Fitting a nanobody to ZapA

How does a binder grip a surface that is part oily, part charged and part bare backbone? That is the problem at this site on the cell division protein ZapA from a Bacteroidales bacterium. Its helices, strands and loops mix hydrophobic side chains with polar and basic ones, and covering a polar group usually carries a cost unless it finds a new partner. All structures and outcomes here are model predictions, and none has been checked by experiment.

The target: MKQRITIRIAGKEFELDVDAASEEKIRAAVKRINQRIFEKSSGYPMVPRDEILSMILLEEEVRLVEFETLRDKEKEKLLQQLHTLDERLGEYLIGR

The starting nanobody: EVQLVESGGGLVQAGGSLRLSCVASGITLDDSLLAWYRQPPGNERDWVATIHDDNTAYADSVKGRFTVSRDNAKNTLYLQMNSLEPEDTATYYCWDQWVEIWGQGTLVTVSS

Residues are numbered sequentially along each chain, without an antibody scheme. Each step mutates the working design, the best so far, and is compared with it.

1. We begin with D31F in CDR1 and N55T in CDR2, and the modelled interaction gets weaker. Phenylalanine still lies against the target's R8 but cannot form the aspartate's salt bridge. Threonine stays on the target's F38 but drops the hydrogen bond to Q35. Either loss could contribute, and we keep the starting design.

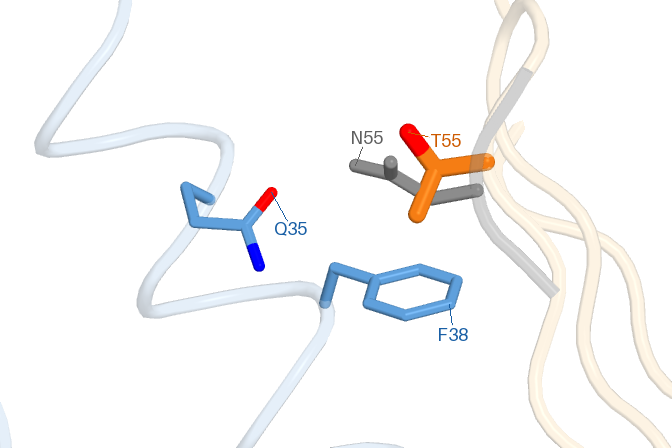
N55T beside the target's Q35 and F38, with the old side chain gray, the new one orange and target residues blue. Here and below, any dashes link polar atoms that lie close in one sampled model; the discussion ignores those that don't recur across predictions.

2. Pairing L33F in CDR1 with N55L is predicted to be very damaging. The binder's L33 rests against the target's helical residues I37, F38 and S41, where a ring might be crowded. The variant has no reliable bound structure, however, so we cannot separate the mutations. Both are dropped.

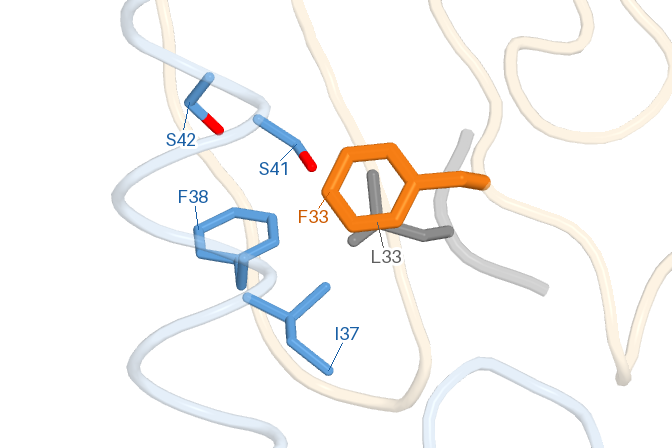
L33F with the target's I37, F38, S41 and S42.

3. With D53E in CDR2 and W98L in CDR3, the modelled interaction becomes much weaker. The binder's D53 has no consistent partner, whereas its W98 covers the target's A10, G11 and I37. Leucine may fill that space poorly, but the variant's placement is too uncertain to tell, and we discard it.

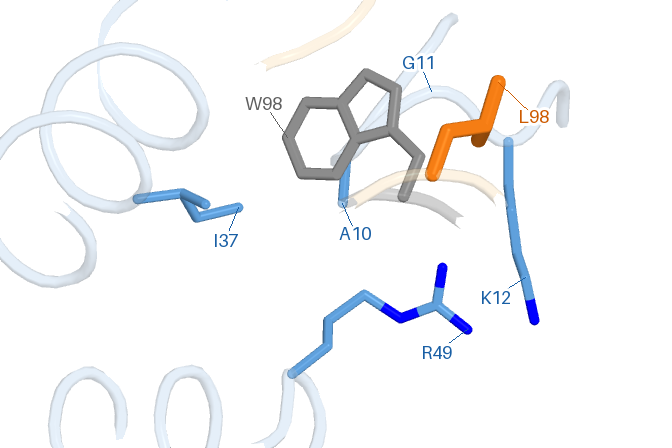
W98L with the target's A10, G11, K12, I37 and R49.

4. Next come D31T and, in CDR2, A57V, a pair predicted to be severely damaging. Threonine removes the charge facing the target's R8, while valine adds branching where alanine meets the target's F38. No trustworthy complex emerges to show which matters, and neither stays.

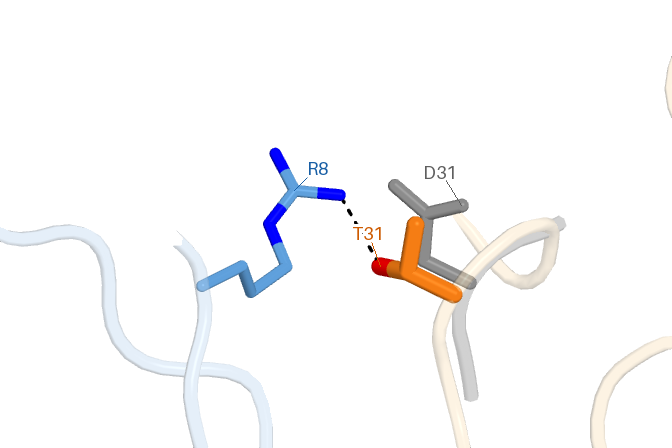
D31T beside the target's R8.

5. A57V returns with E100G in CDR3, and the modelled interaction weakens sharply, leaving no dependable binding geometry. Glycine removes a side chain that hydrogen-bonds to the backbone of the target's R49. Valine is common to this step and the previous one, which casts suspicion on it without isolating it. We keep neither mutation.

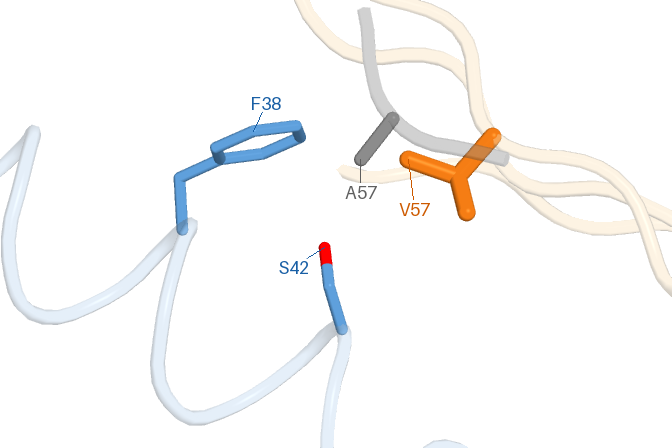
A57V near the target's F38 and S42.

6. Changing Q97F, W98A and E100D together in CDR3 is predicted to be advantageous. Glutamine had hydrogen-bonded to the backbone of the target's V47; phenylalanine instead nestles among A10, I37, S41, R49, I52 and L53. The binder's A98 now touches the target's K12, and the backbones at 97 and 98 both hydrogen-bond to R49. Aspartate lies against R49, giving up the glutamate's hydrogen bond.

The nanobody also shifts, gaining hydrogen bonds from its D31 backbone to the target's G11 backbone and from framework Y37 to the backbone of P45. Burying the new ring plausibly helps, perhaps in room vacated by tryptophan, but the credit belongs to the trio. This becomes the working design.

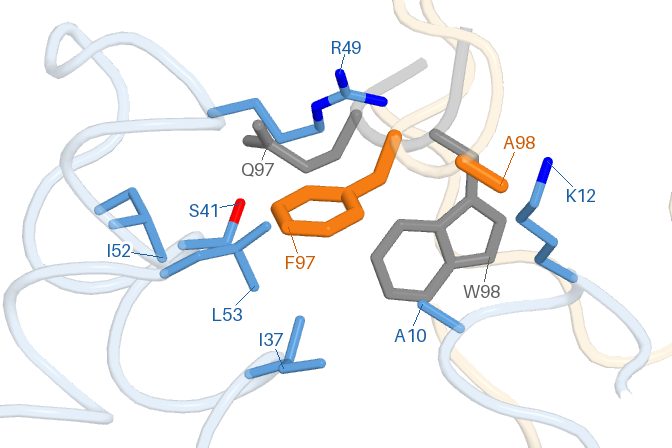
Q97F and W98A among the target's A10, K12, I37, S41, R49, I52 and L53.

7. The modelled interaction gets stronger with T56V alone, in CDR2. Both side chains only graze the target's F38. Elsewhere, the binder's W95 gains contact with the target's R49, and its N55 loses the hydrogen bond to Q35. These contacts offer no clear explanation, but valine is carried forward.

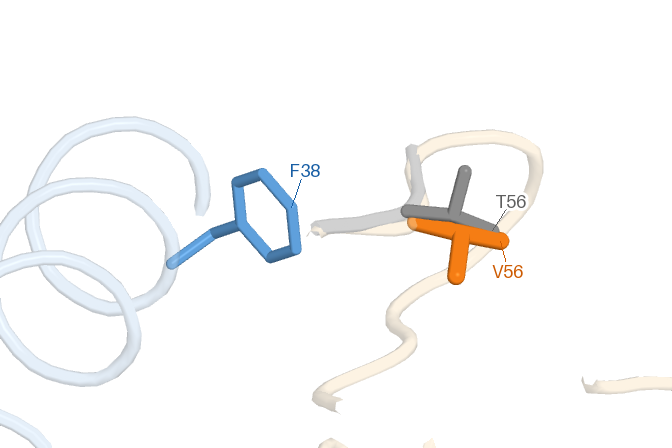
T56V near the target's F38.

8. D30N in CDR1 is predicted to be tolerated, with essentially no change. This position hydrogen-bonds to the target's R8 through its own backbone, which asparagine does equally well, so the charge seems dispensable. With nothing gained, aspartate stays.

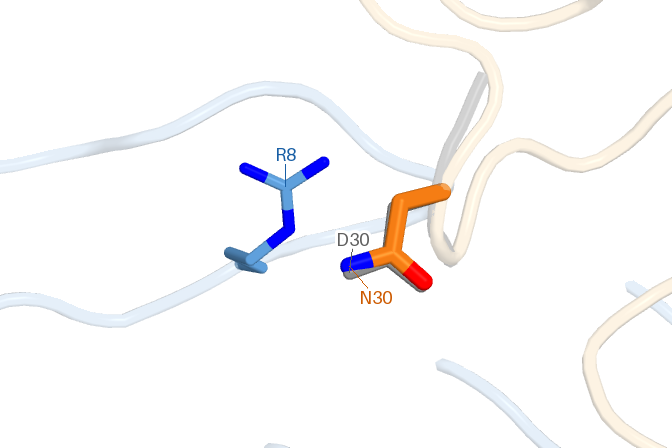
D30N beside the target's R8.

9. Combining L33F with T50I in CDR2 makes the modelled interaction far weaker. Phenylalanine adds the target's A10 and N34 to the leucine's contacts, and isoleucine reaches beyond F38 to S41 and P45. Yet the backbone hydrogen bond to G11 disappears, and the framework loses contacts with S42 and P45. The added bulk may unseat the binder, and we drop both.

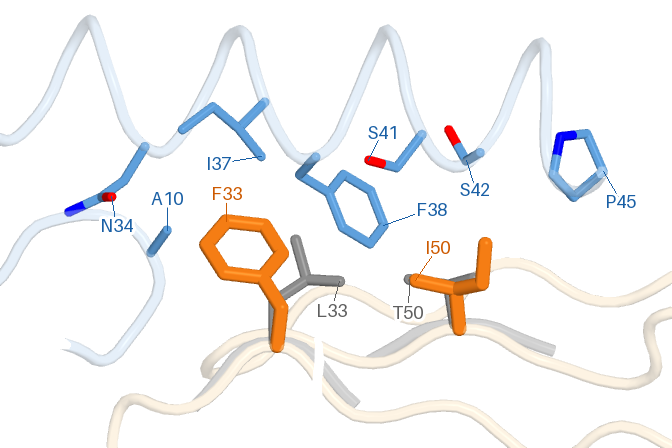
L33F and T50I with the target's A10, N34, I37, F38, S41, S42 and P45.

10. At the same positions, L33N and T50H are predicted to be highly damaging. Asparagine still touches the target's I37 and hydrogen-bonds to the backbone of F38, while histidine spreads over F38, S41 and S42. The new bond may not repay burying polar groups on a largely hydrophobic patch. The working design stands.

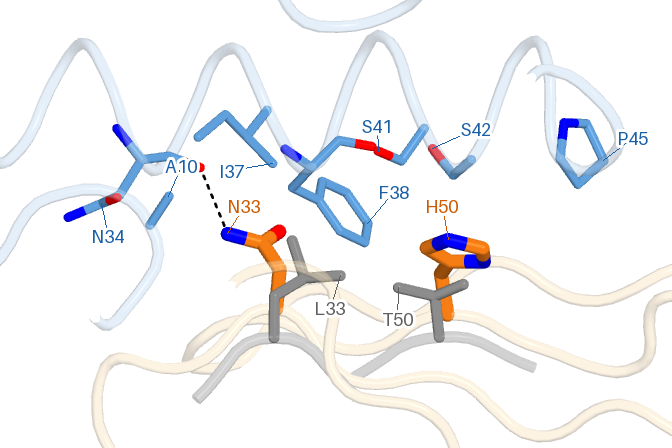
L33N and T50H with target residues including I37, F38, S41 and S42.

11. Now take S32L in CDR1, I51L in CDR2 and F97V: the modelled interaction gets much weaker, and no credible complex forms. The binder's S32 and I51 had only skimmed the target, whereas its F97 was well enclosed. Valine could leave a cavity, and leucine at 32 could crowd the target's A10 and G11. All three are discarded.

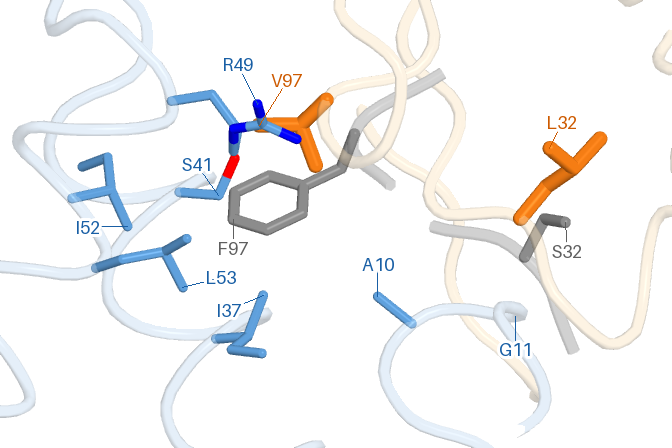
F97V and S32L, laid onto the earlier design's pose, with target residues including A10, G11, I37, I52 and L53.

12. On its own, L33R is predicted to be very damaging. The model can no longer place the binder convincingly. A long, charged side chain probably suits the target's I37 and F38 poorly, so leucine remains.

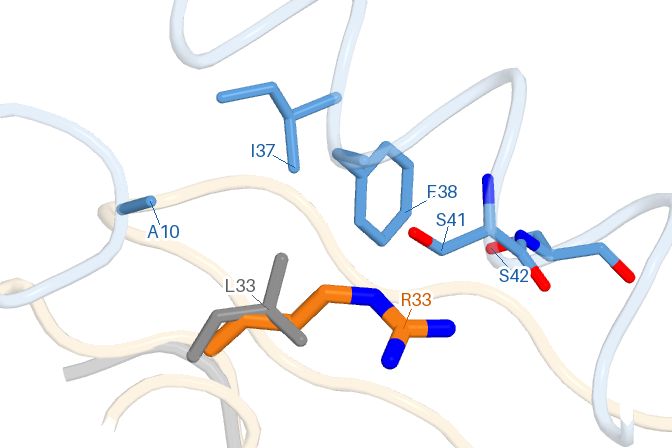
L33R with the target's A10, I37, F38, S41 and S42.

13. D31E, together with V99A in CDR3, strengthens the modelled interaction. Glutamate preserves the salt bridge to the target's R8 and the backbone hydrogen bond to G11. Alanine, like valine, only brushes R49. A longer acid might reach R8 more comfortably, but the unchanged contacts cannot tell us which mutation helps. Both join the working design.

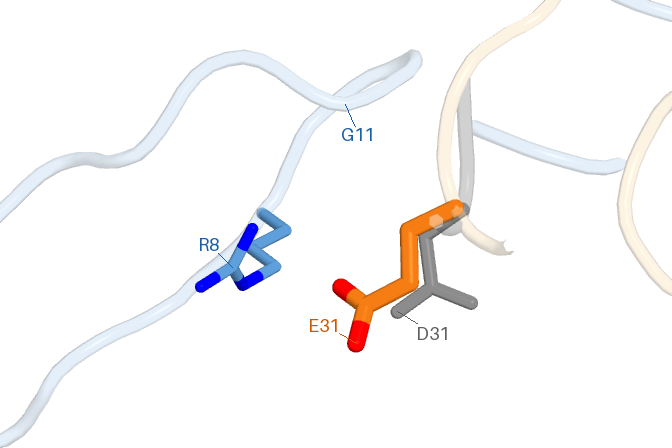
D31E with the target's R8 and G11.

14. The single mutation S32F is predicted to be strongly damaging. Serine hardly meets the target's A10 and G11, while phenylalanine presses against them and against N34 and I37. Next door, the binder's E31 loses both its salt bridge to R8 and its backbone bond to G11. The ring apparently levers CDR1 out of place, and we keep serine.

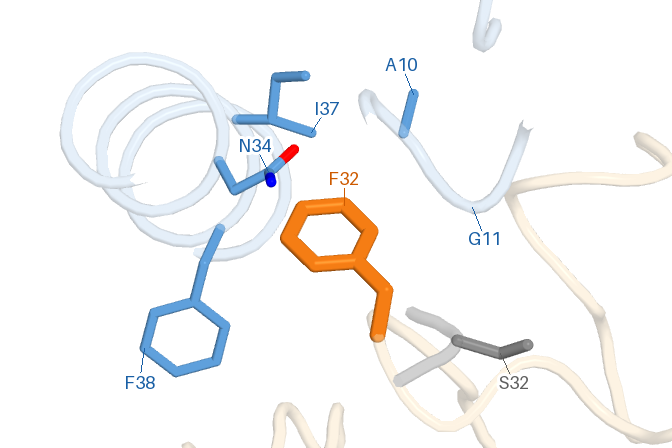
S32F with the target's A10, G11, N34, I37 and F38.

15. With S32G, the modelled interaction is about as strong as before. Glycine keeps the faint contact with the target's A10 and G11, while the binder's D30 gains a salt bridge to R8 and its L33 touches S41. Small size seems to matter more here than the hydroxyl. The working design is unchanged.

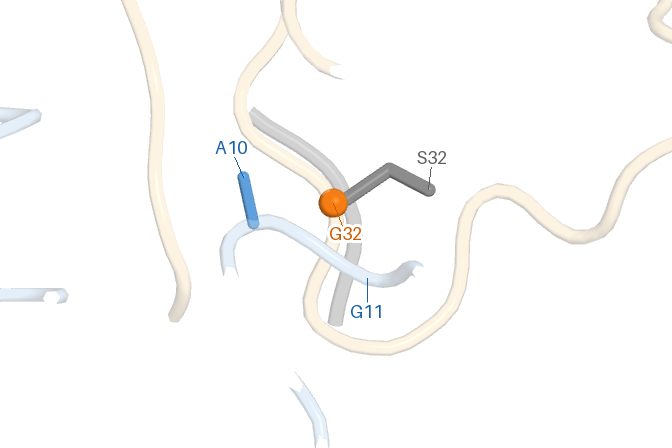
S32G beside the target's A10 and G11.

16. L33I is predicted to be tolerated, making no clear difference. Isoleucine holds the target's I37 and F38 and adds A10, while the salt bridge to R8 passes from the binder's E31 to D30. An aliphatic residue of the same size seems to serve equally well, and leucine stays.

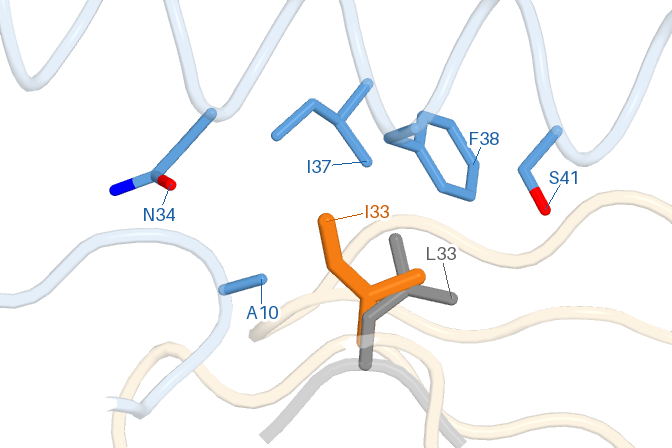
L33I with the target's A10, N34, I37, F38 and S41.

17. When S32A, L33I and F97Y come together, the modelled interaction gets weaker. Alanine remains marginal, and isoleucine behaves as it did alone. Tyrosine keeps most of the phenylalanine's neighbours but loses the target's S41, and the binder's W95 leaves R49. A hydroxyl in hydrophobic surroundings is a plausible cause, though it is not isolated. We adopt none of them.

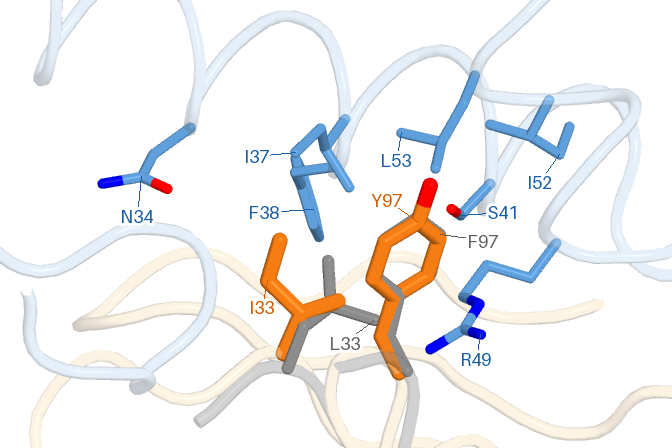
F97Y and L33I with target residues including I37, F38, S41, R49, I52 and L53.

18. T28V in CDR1, L33I and N55I are predicted to be tolerated as a group, without a clear gain. Valine, like threonine, skirts the target's R8, and now G11 too. Isoleucine at 33 again adds A10, and isoleucine at 55 meets F38 as asparagine did, suggesting that the amide is not essential there. The working design stays.

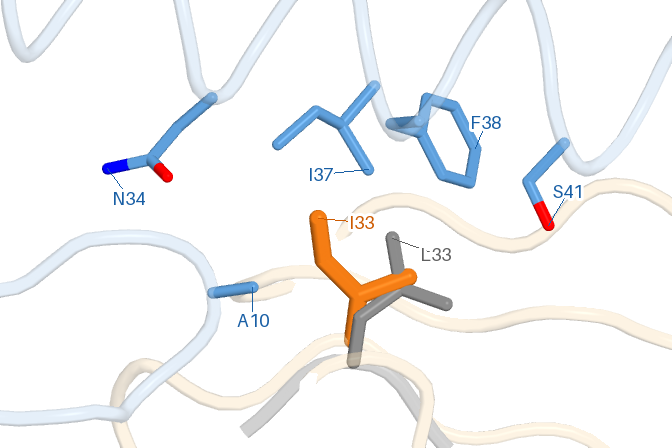
L33I among the target's A10, N34, I37, F38 and S41.

The best design overall is the one from step 13, carrying D31E, T56V, Q97F, W98A, V99A and E100D. Its modelled interaction is far stronger than the starting nanobody's, and its interface is predicted with confidence.

Its sequence: EVQLVESGGGLVQAGGSLRLSCVASGITLDESLLAWYRQPPGNERDWVATIHDDNVAYADSVKGRFTVSRDNAKNTLYLQMNSLEPEDTATYYCWDFAADIWGQGTLVTVSS

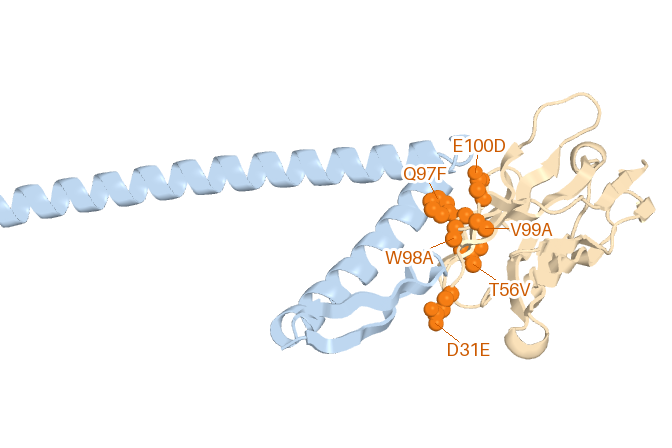
The final complex, with the target pale blue, the binder pale orange and side chains that differ from the start as orange spheres.

So what does this target want? The predictions favor phenylalanine at binder position 97, enclosed by the target's I37, S41, R49, I52 and L53. Beside it sits a small residue at 98, with both backbones hydrogen-bonded to R49 and the binder's W95 and D100 alongside. In CDR1, they favor an acid at 31 facing the target's R8, serine or glycine at 32, and leucine or isoleucine at 33 against I37 and F38. The binder's T50, H52 and N55 also cover F38, while framework Y37 and W47 meet the target around P45. Valine is preferred to threonine at 56, for reasons that remain unclear.

The predictions argue against a bulky ring at 32 or arginine at 33. More tentatively, because these came in combinations, they discourage losing the acid at 31, phenylalanine or asparagine at 33, larger residues at 50 or 57, and valine or tyrosine at 97. Extra contacts appear to be of little use when they disturb the ones that seat the binder.